Reshaping a minibinder for a DUF4442 protein, swap by swap

The surface this binder covers is a mostly helical stretch at the N-terminal end of its target, a DUF4442 domain-containing protein from Solitalea. Aromatic and aliphatic side chains lie there among amides and positive charges. The binder is a helical miniprotein of 74 residues. All structures and outcomes here are computed predictions, and none has been tested in the lab.

Target sequence: MKQLNNLINKAKGSPFNLWMLNQVLWRAIPFNSPHRFKITTVTDENVVITMPYIRRNLNHIKGLHACGLATLCEYTCGMQLMNVLGAANYRIIMKDLHMDYHFQGKTDVSVDFRFTPQDAAQINTELESTDAVFKTFKLPVFDSQKNHICTATVNWQIKKWDKVKTKI

Starting binder: SLDYSPEQHQEALEELRELVTEEEFEKAMELVEELKAKGISPPDIHAIVLAMIIAVNHGQDLTEVVEMIRNHFN

The two are predicted to dock like this:
Amino acid sequence: MKQLNNLINKAKGSPFNLWMLNQVLWRAIPFNSPHRFKITTVTDENVVITMPYIRRNLNHIKGLHACGLATLCEYTCGMQLMNVLGAANYRIIMKDLHMDYHFQGKTDVSVDFRFTPQDAAQINTELESTDAVFKTFKLPVFDSQKNHICTATVNWQIKKWDKVKTKI
Amino acid sequence: SLDYSPEQHQEALEELRELVTEEEFEKAMELVEELKAKGISPPDIHAIVLAMIIAVNHGQDLTEVVEMIRNHFN
């Protein structure tokens, strides 16, 4: 996990390291790999991930598959949370995911998810008085013509690893 | 894991060779030698070869990938 954060940090300043990050993540997350979700931007404050309009991502009427869009949003949210919180320090688990679909995806689509060090500091403060924090995020998805095609509402459980009790 | 051995590196090169044209493989090998000459460590070169395999399997053009890597280390 520490190695993932080191690679993410390198990717913030280098096209090569961003390319390398995507290759590593496609190997590390086999469920995501066939869909070619691609991190195009990662900063201290946001991440942008794209889902290409390719045959593997299509439903039977040639729109982007609803569950592929859901997976894109889960990945985008989780990636930025790990980027800012630090994967070695926090256990983050998606508690629930709700999708509102507005239009069919007929082009490449993207998600820009903002989560900042100030947001993380707030969570750290809350964790001083509880073992777990639950946070809800909204992720709008836009196509290449800036149409708002769907919105994910994602609830995440966040704990520090030293608060995760391994019973037995 | 990021374990490195000469045997694993050779296996990776053989895998890449099977995925691409001979011309593309020769260009990748030219890059590997350039990286060695620049002092890039054997484990890091191995990681780059593994990344090239992943990239080709995801439909990326190896010639373009090689040029992007070369430019980064220039």

Each trial makes one or more swaps in the parent sequence, meaning the best design so far, and is judged against it. At the outset, the prediction cannot place the binder on the target with confidence.

What does K36R, in the binder's second helix, do?

Result: The prediction is about level, and the parent sequence stays. One positive side chain replaces another, and the new Arg36 makes no consistent contact with the target.

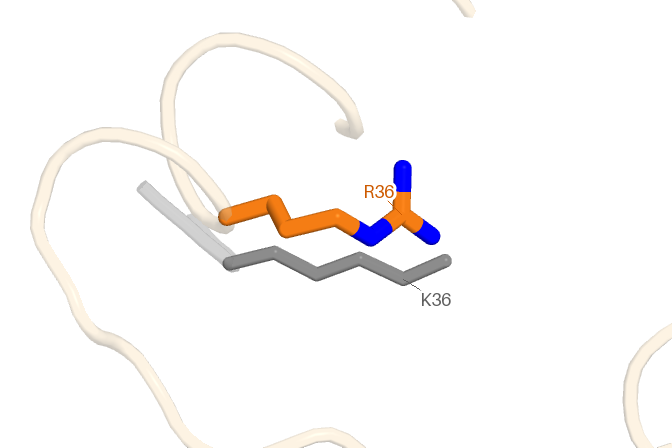
K36R, with the old side chain gray and the new one orange; target residues, blue in close-ups, are too distant to appear here. The close-ups each come from a single predicted structure, whose polar contacts are dashed; the discussion ignores those that don't recur across predictions.

How does the binder fare with H58F in helix 3, plus I69Y and H72V in helix 4?

Result: It comes out behind in the prediction. Both histidines become hydrophobic and an isoleucine becomes aromatic, but neither version docks reliably, so contacts cannot explain the difference.

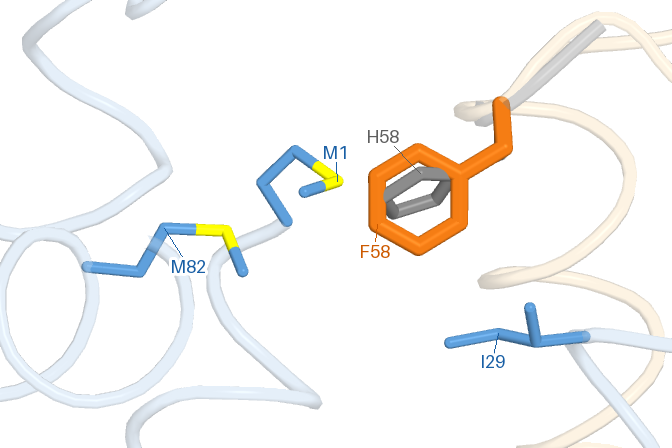
H58F, with the old binder laid onto the new pose, near target Met1, Ile29 and Met82.

What happens when I48G removes a side chain from helix 3?

Result: The swap is expected to hurt. The binder's placement is uncertain before and after. Glycine offers less packing surface and tends to loosen helices, either of which could contribute.

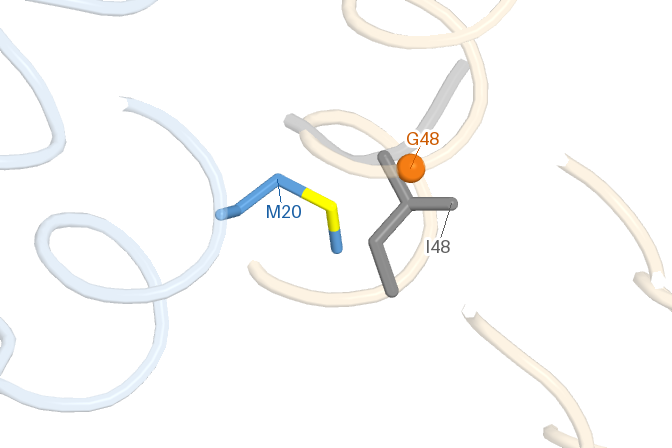
I48G beside target Met20, with the old binder laid onto the new pose.

What about I54L in helix 3 with V65Y in helix 4?

Result: The pair falls behind in the prediction. Position 54 stays hydrophobic and the same size, while position 65 grows a ring. There is still no dependable interface to interpret.

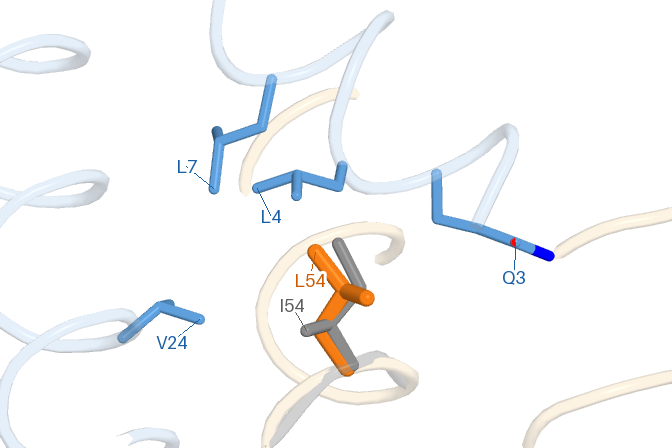
I54L with target Gln3, Leu4, Leu7 and Val24, the old binder overlaid on the new pose.

Does it matter if E14Q removes a negative charge from helix 1 while Q60D adds one to a loop?

Result: Moving the charge is expected to hurt. Neither design settles on the target, leaving the cause unclear.

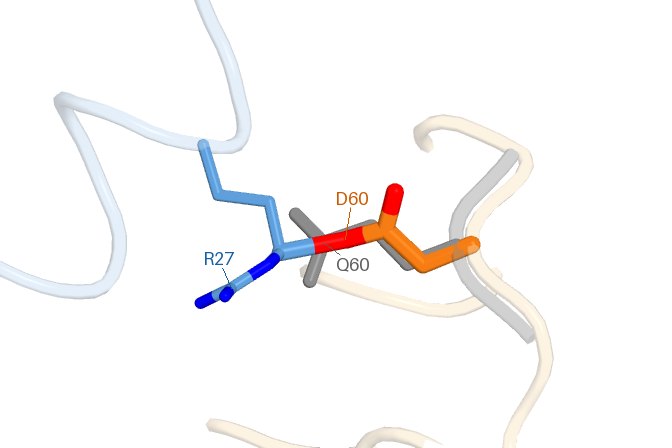
Q60D near target Arg27, with the old binder overlaid on the new pose.

What comes of L2T, in the binder's N-terminal loop, together with I54D?

Result: This variant comes out behind in the prediction. Hydrophobic side chains give way to a polar one and an acidic one, and the placement remains too doubtful to say why that matters.

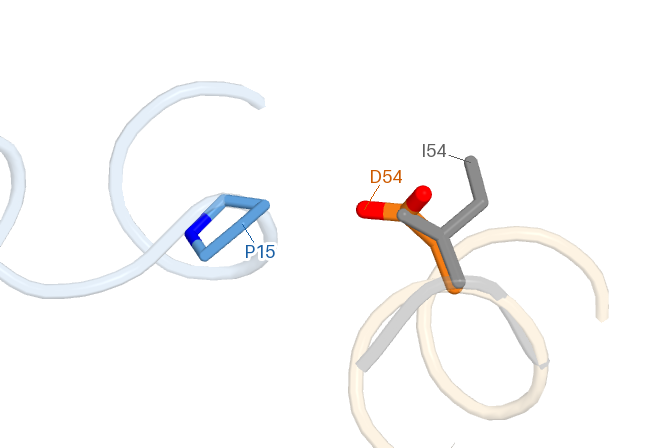
I54D near target Pro15, with the old binder laid onto the new pose.

How do D3E, in that same loop, and I54S fare?

Result: They come out far ahead in the prediction, and both enter the parent sequence. The previously unplaced binder now has a defined pose, in which its Ser54 rests against target Gln23 and hydrogen bonds to it. Binder Glu3 has no consistent contact. A smaller residue at 54 may let helix 3 approach the target, although this trial cannot divide the credit between the swaps.

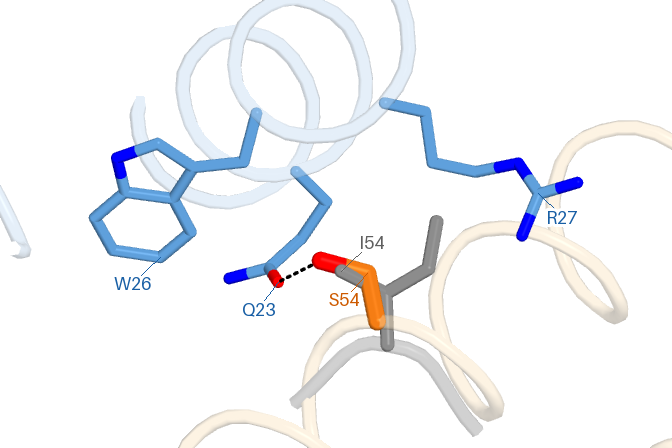
I54S with target Gln23, Trp26 and Arg27.

What is the effect of E15Y in helix 1 with L50Q and A55N in helix 3?

Result: The set is expected to hurt badly. In the parent sequence, binder Leu50 lies against target Arg27, binder Glu15 grazes that arginine, and the backbone of binder Ala55 hydrogen bonds to target Gln23. The variant has no reliable pose. Losing an acid and a hydrophobic surface beside the arginine could be responsible, as could crowding at position 55.

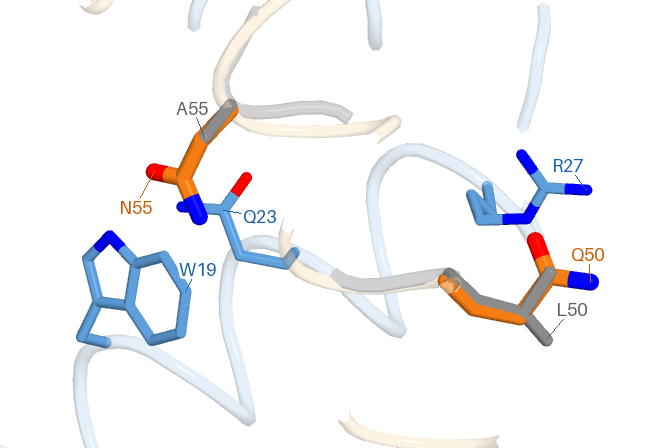
A55N and L50Q with target Trp19, Gln23 and Arg27, the variant laid onto the earlier pose.

What does adding a hydroxyl to helix 4 with F73Y do?

Result: It is expected to help greatly, and it is carried forward. Binder Tyr73 leans on target Phe16, as the phenylalanine did. Elsewhere, binder Leu2 gains packing against target Gln3, Leu4 and Leu7, while binder Gln60 loses its hydrogen bond to target Trp19. The local contact does not explain the gain, which may reflect how the whole binder sits.

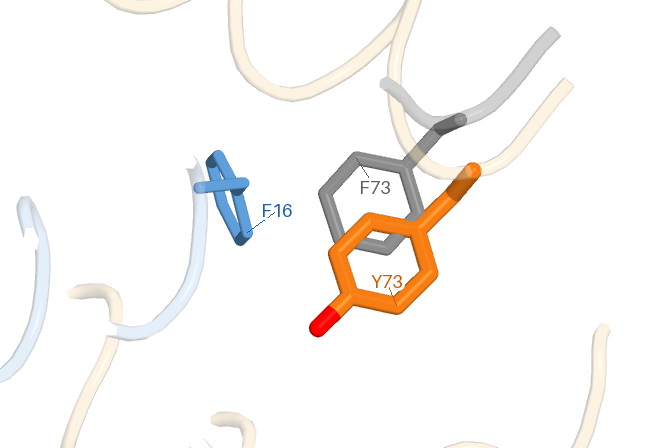
F73Y beside target Phe16.

What if I48T and I53N in helix 3 are combined with H72F?

Result: The design lands far behind in the prediction. Binder Ile48, Ile53 and His72 touch target Met20, Arg27 and Phe16, respectively, before the swaps, and afterward the binder cannot be placed with confidence. Trading isoleucines for polar residues may erode packing, but the change at 72 could matter just as much.

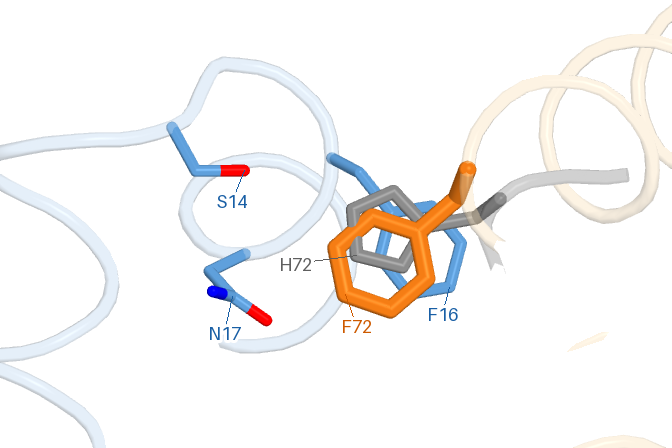
H72F with target Ser14, Phe16 and Asn17.

How does the design respond to S54G?

Result: It comes out about even in the prediction, so serine stays. Binder Ser54 hydrogen bonds to the backbone and side chain of target Gln23, whereas Gly54 only brushes target Gln23 and Arg27. The backbone bond from binder Ala55 to that glutamine also goes, and binder Glu3 picks up contact with target Gln3. Giving up these bonds costs little, which suggests that smallness matters more at 54 than the hydroxyl does.

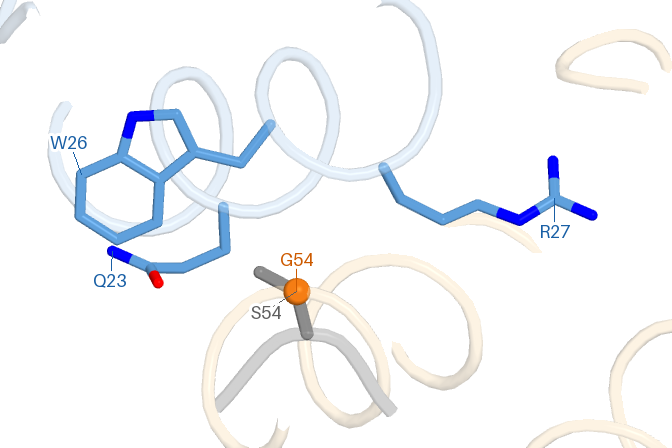
S54G with target Gln23, Trp26 and Arg27.

Where do L2K and H58V leave the binder?

Result: They leave it far behind in the prediction. Binder Leu2 nestles among target Gln3, Leu4, Leu7 and Val24, but Lys2 finds no lasting contact, plausibly because a charge suits that largely greasy patch poorly. Binder Val58 keeps the histidine's packing against target Trp26 and Arg36, while trading a hydrogen bond to target Ser33 for one from its own backbone to Arg36.

Binder Glu15 also loses its salt bridge to target Arg27, and binder Glu3 and Pro43 lose hydrogen bonds near the target's N terminus. New contacts with target Trp19 and Arg27 do not appear to compensate. Neither swap can be blamed alone.

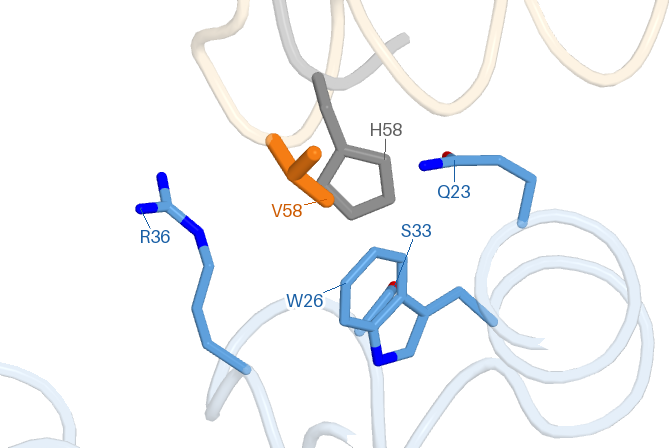
H58V with target Gln23, Trp26, Ser33 and Arg36.

What follows from A51Q, in the middle of helix 3?

Result: This single swap is expected to hurt a great deal. Binder Gln51 meets the same target residues as the alanine, Trp19, Met20 and Gln23, but the pose shifts. Binder Leu2 comes away from target Leu4, Leu7 and Val24, while binder Gln60 and Ile69 reach target Trp19 and the backbone of binder Asn57 bonds to target Arg36. The longer side chain probably acts as a wedge where a methyl group fits snugly.

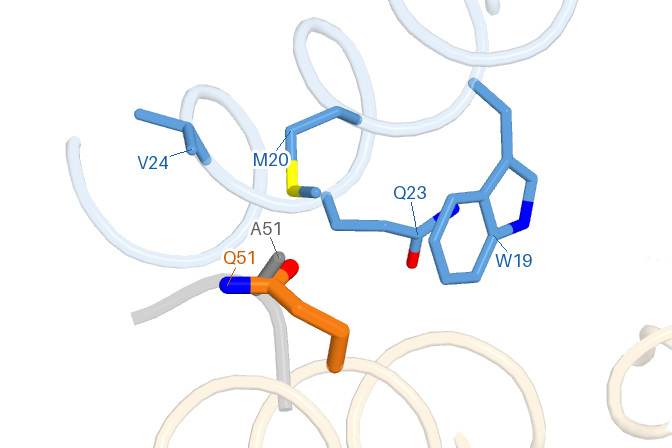
A51Q with target Trp19, Met20, Gln23 and Val24.

What does H72M do on its own?

Result: The variant drops far behind in the prediction. Binder His72 sits against target Phe16, and with methionine there the binder no longer docks reliably. The valine and phenylalanine variants also trailed, though they carried other swaps. Histidine's combination of a flat ring and polarity may be what suits this spot.

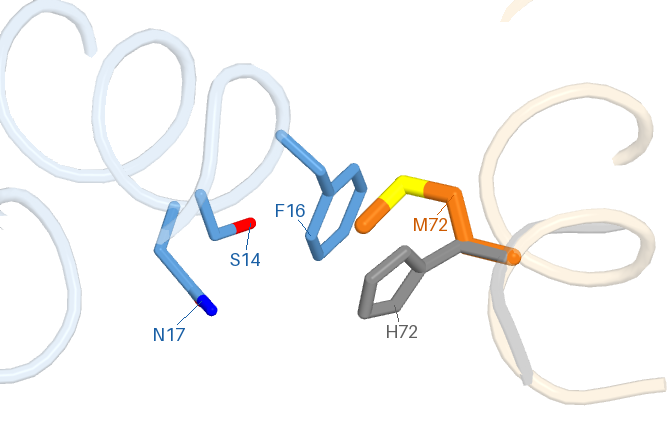
H72M with target Ser14, Phe16 and Asn17, the variant laid onto the earlier pose.

How do H46Y, I48H and N57R, all in helix 3, work out?

Result: Together they come out ahead in the prediction, and all three join the parent sequence. Binder His48 keeps the isoleucine's contact with target Met20 and also reaches target Phe16. Positions 46 and 57 have no consistent target contact before or after. Binder Leu50 gains target Val24, binder Leu2 exchanges target Gln3 and Leu7 for Ala28, and binder Ala47 leaves target Leu7. A ring at 48 meeting the target's phenylalanine is a plausible explanation, but that swap is not tested alone.

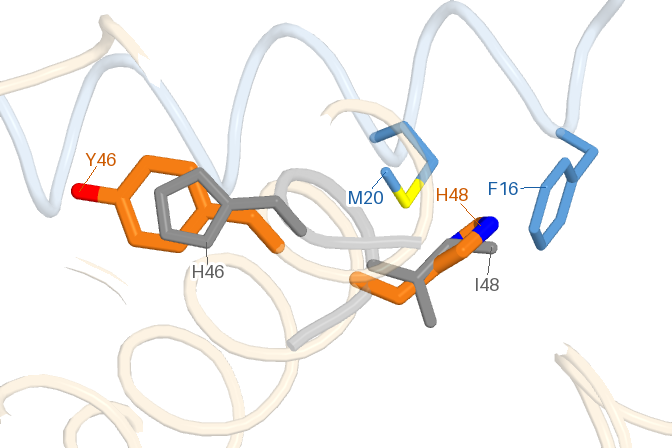
I48H and H46Y with target Phe16 and Met20.

What happens with D44P and S54Y, both in helix 3?

Result: The pair is expected to hurt severely. In the parent sequence, binder Asp44 forms a salt bridge with target Lys10, and binder Ser54 hydrogen bonds to target Gln23. The variant has no trustworthy placement. Proline removes the charge, and tyrosine is probably too bulky for a site that accepts serine or glycine, so either could be at fault.

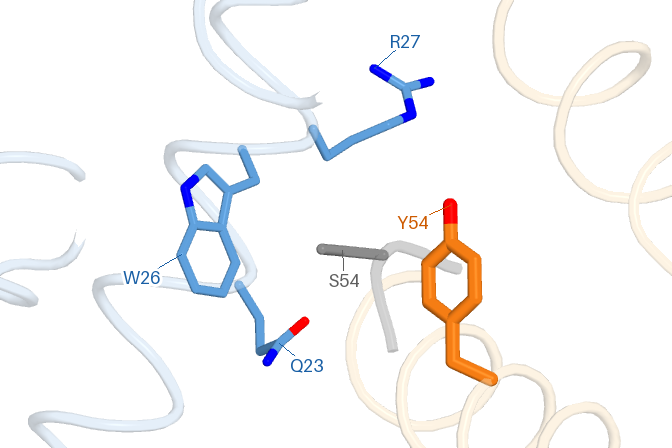
S54Y with target Gln23, Trp26 and Arg27, the variant laid onto the earlier pose.

The best design overall carries D3E, H46Y, I48H, I54S, N57R and F73Y. It comes out far ahead of the starting binder, with a confidently predicted interface.

Final binder: SLEYSPEQHQEALEELRELVTEEEFEKAMELVEELKAKGISPPDIYAHVLAMISAVRHGQDLTEVVEMIRNHYN

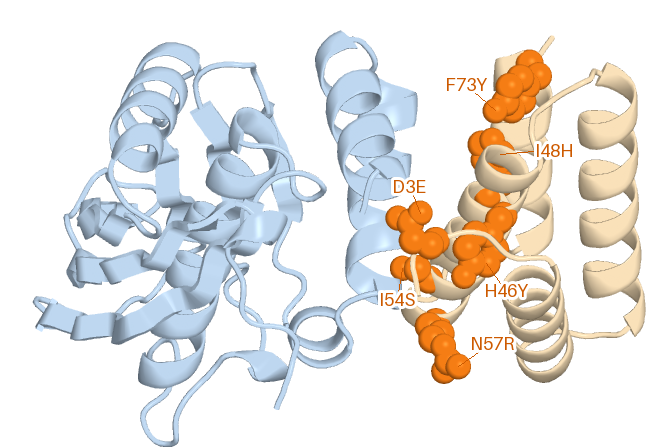
The final complex, with the target pale blue, the binder pale orange and side chains that differ from the start as orange spheres.

For this target, the predictions favor a binder whose third helix lies close against target Gln23 and presents small residues to it: alanine at 51, and serine or glycine at 54. Beside them, they favor rings and hydrophobic side chains over the target's aromatic patch. Binder His48, Ile69 and His72 gather around target Phe16, while binder Val65 and Met68 cover target Trp19. Tyrosine is preferred to phenylalanine at binder position 73, for reasons the contacts leave open.

Around that center, the best model has hydrophobic binder Leu2 on target Leu4, Val24 and Ala28, and binder Leu50 on target Val24 and Arg27. Binder His58 meets target Trp26, Ser33 and Arg36. The binder's acidic Glu15 and Asp44 pair with target Arg27 and Lys10, and its Glu3 hydrogen bonds to the target's N-terminal backbone.

The clearest things to avoid in the binder, each predicted from a single swap, are glutamine at 51, methionine at 72 and, in the starting design, glycine at 48. Combined swaps argue more tentatively against bulk at 54 or 55, a polar or charged residue at 2, replacing His58, and removing the acids that face the target's positive charges.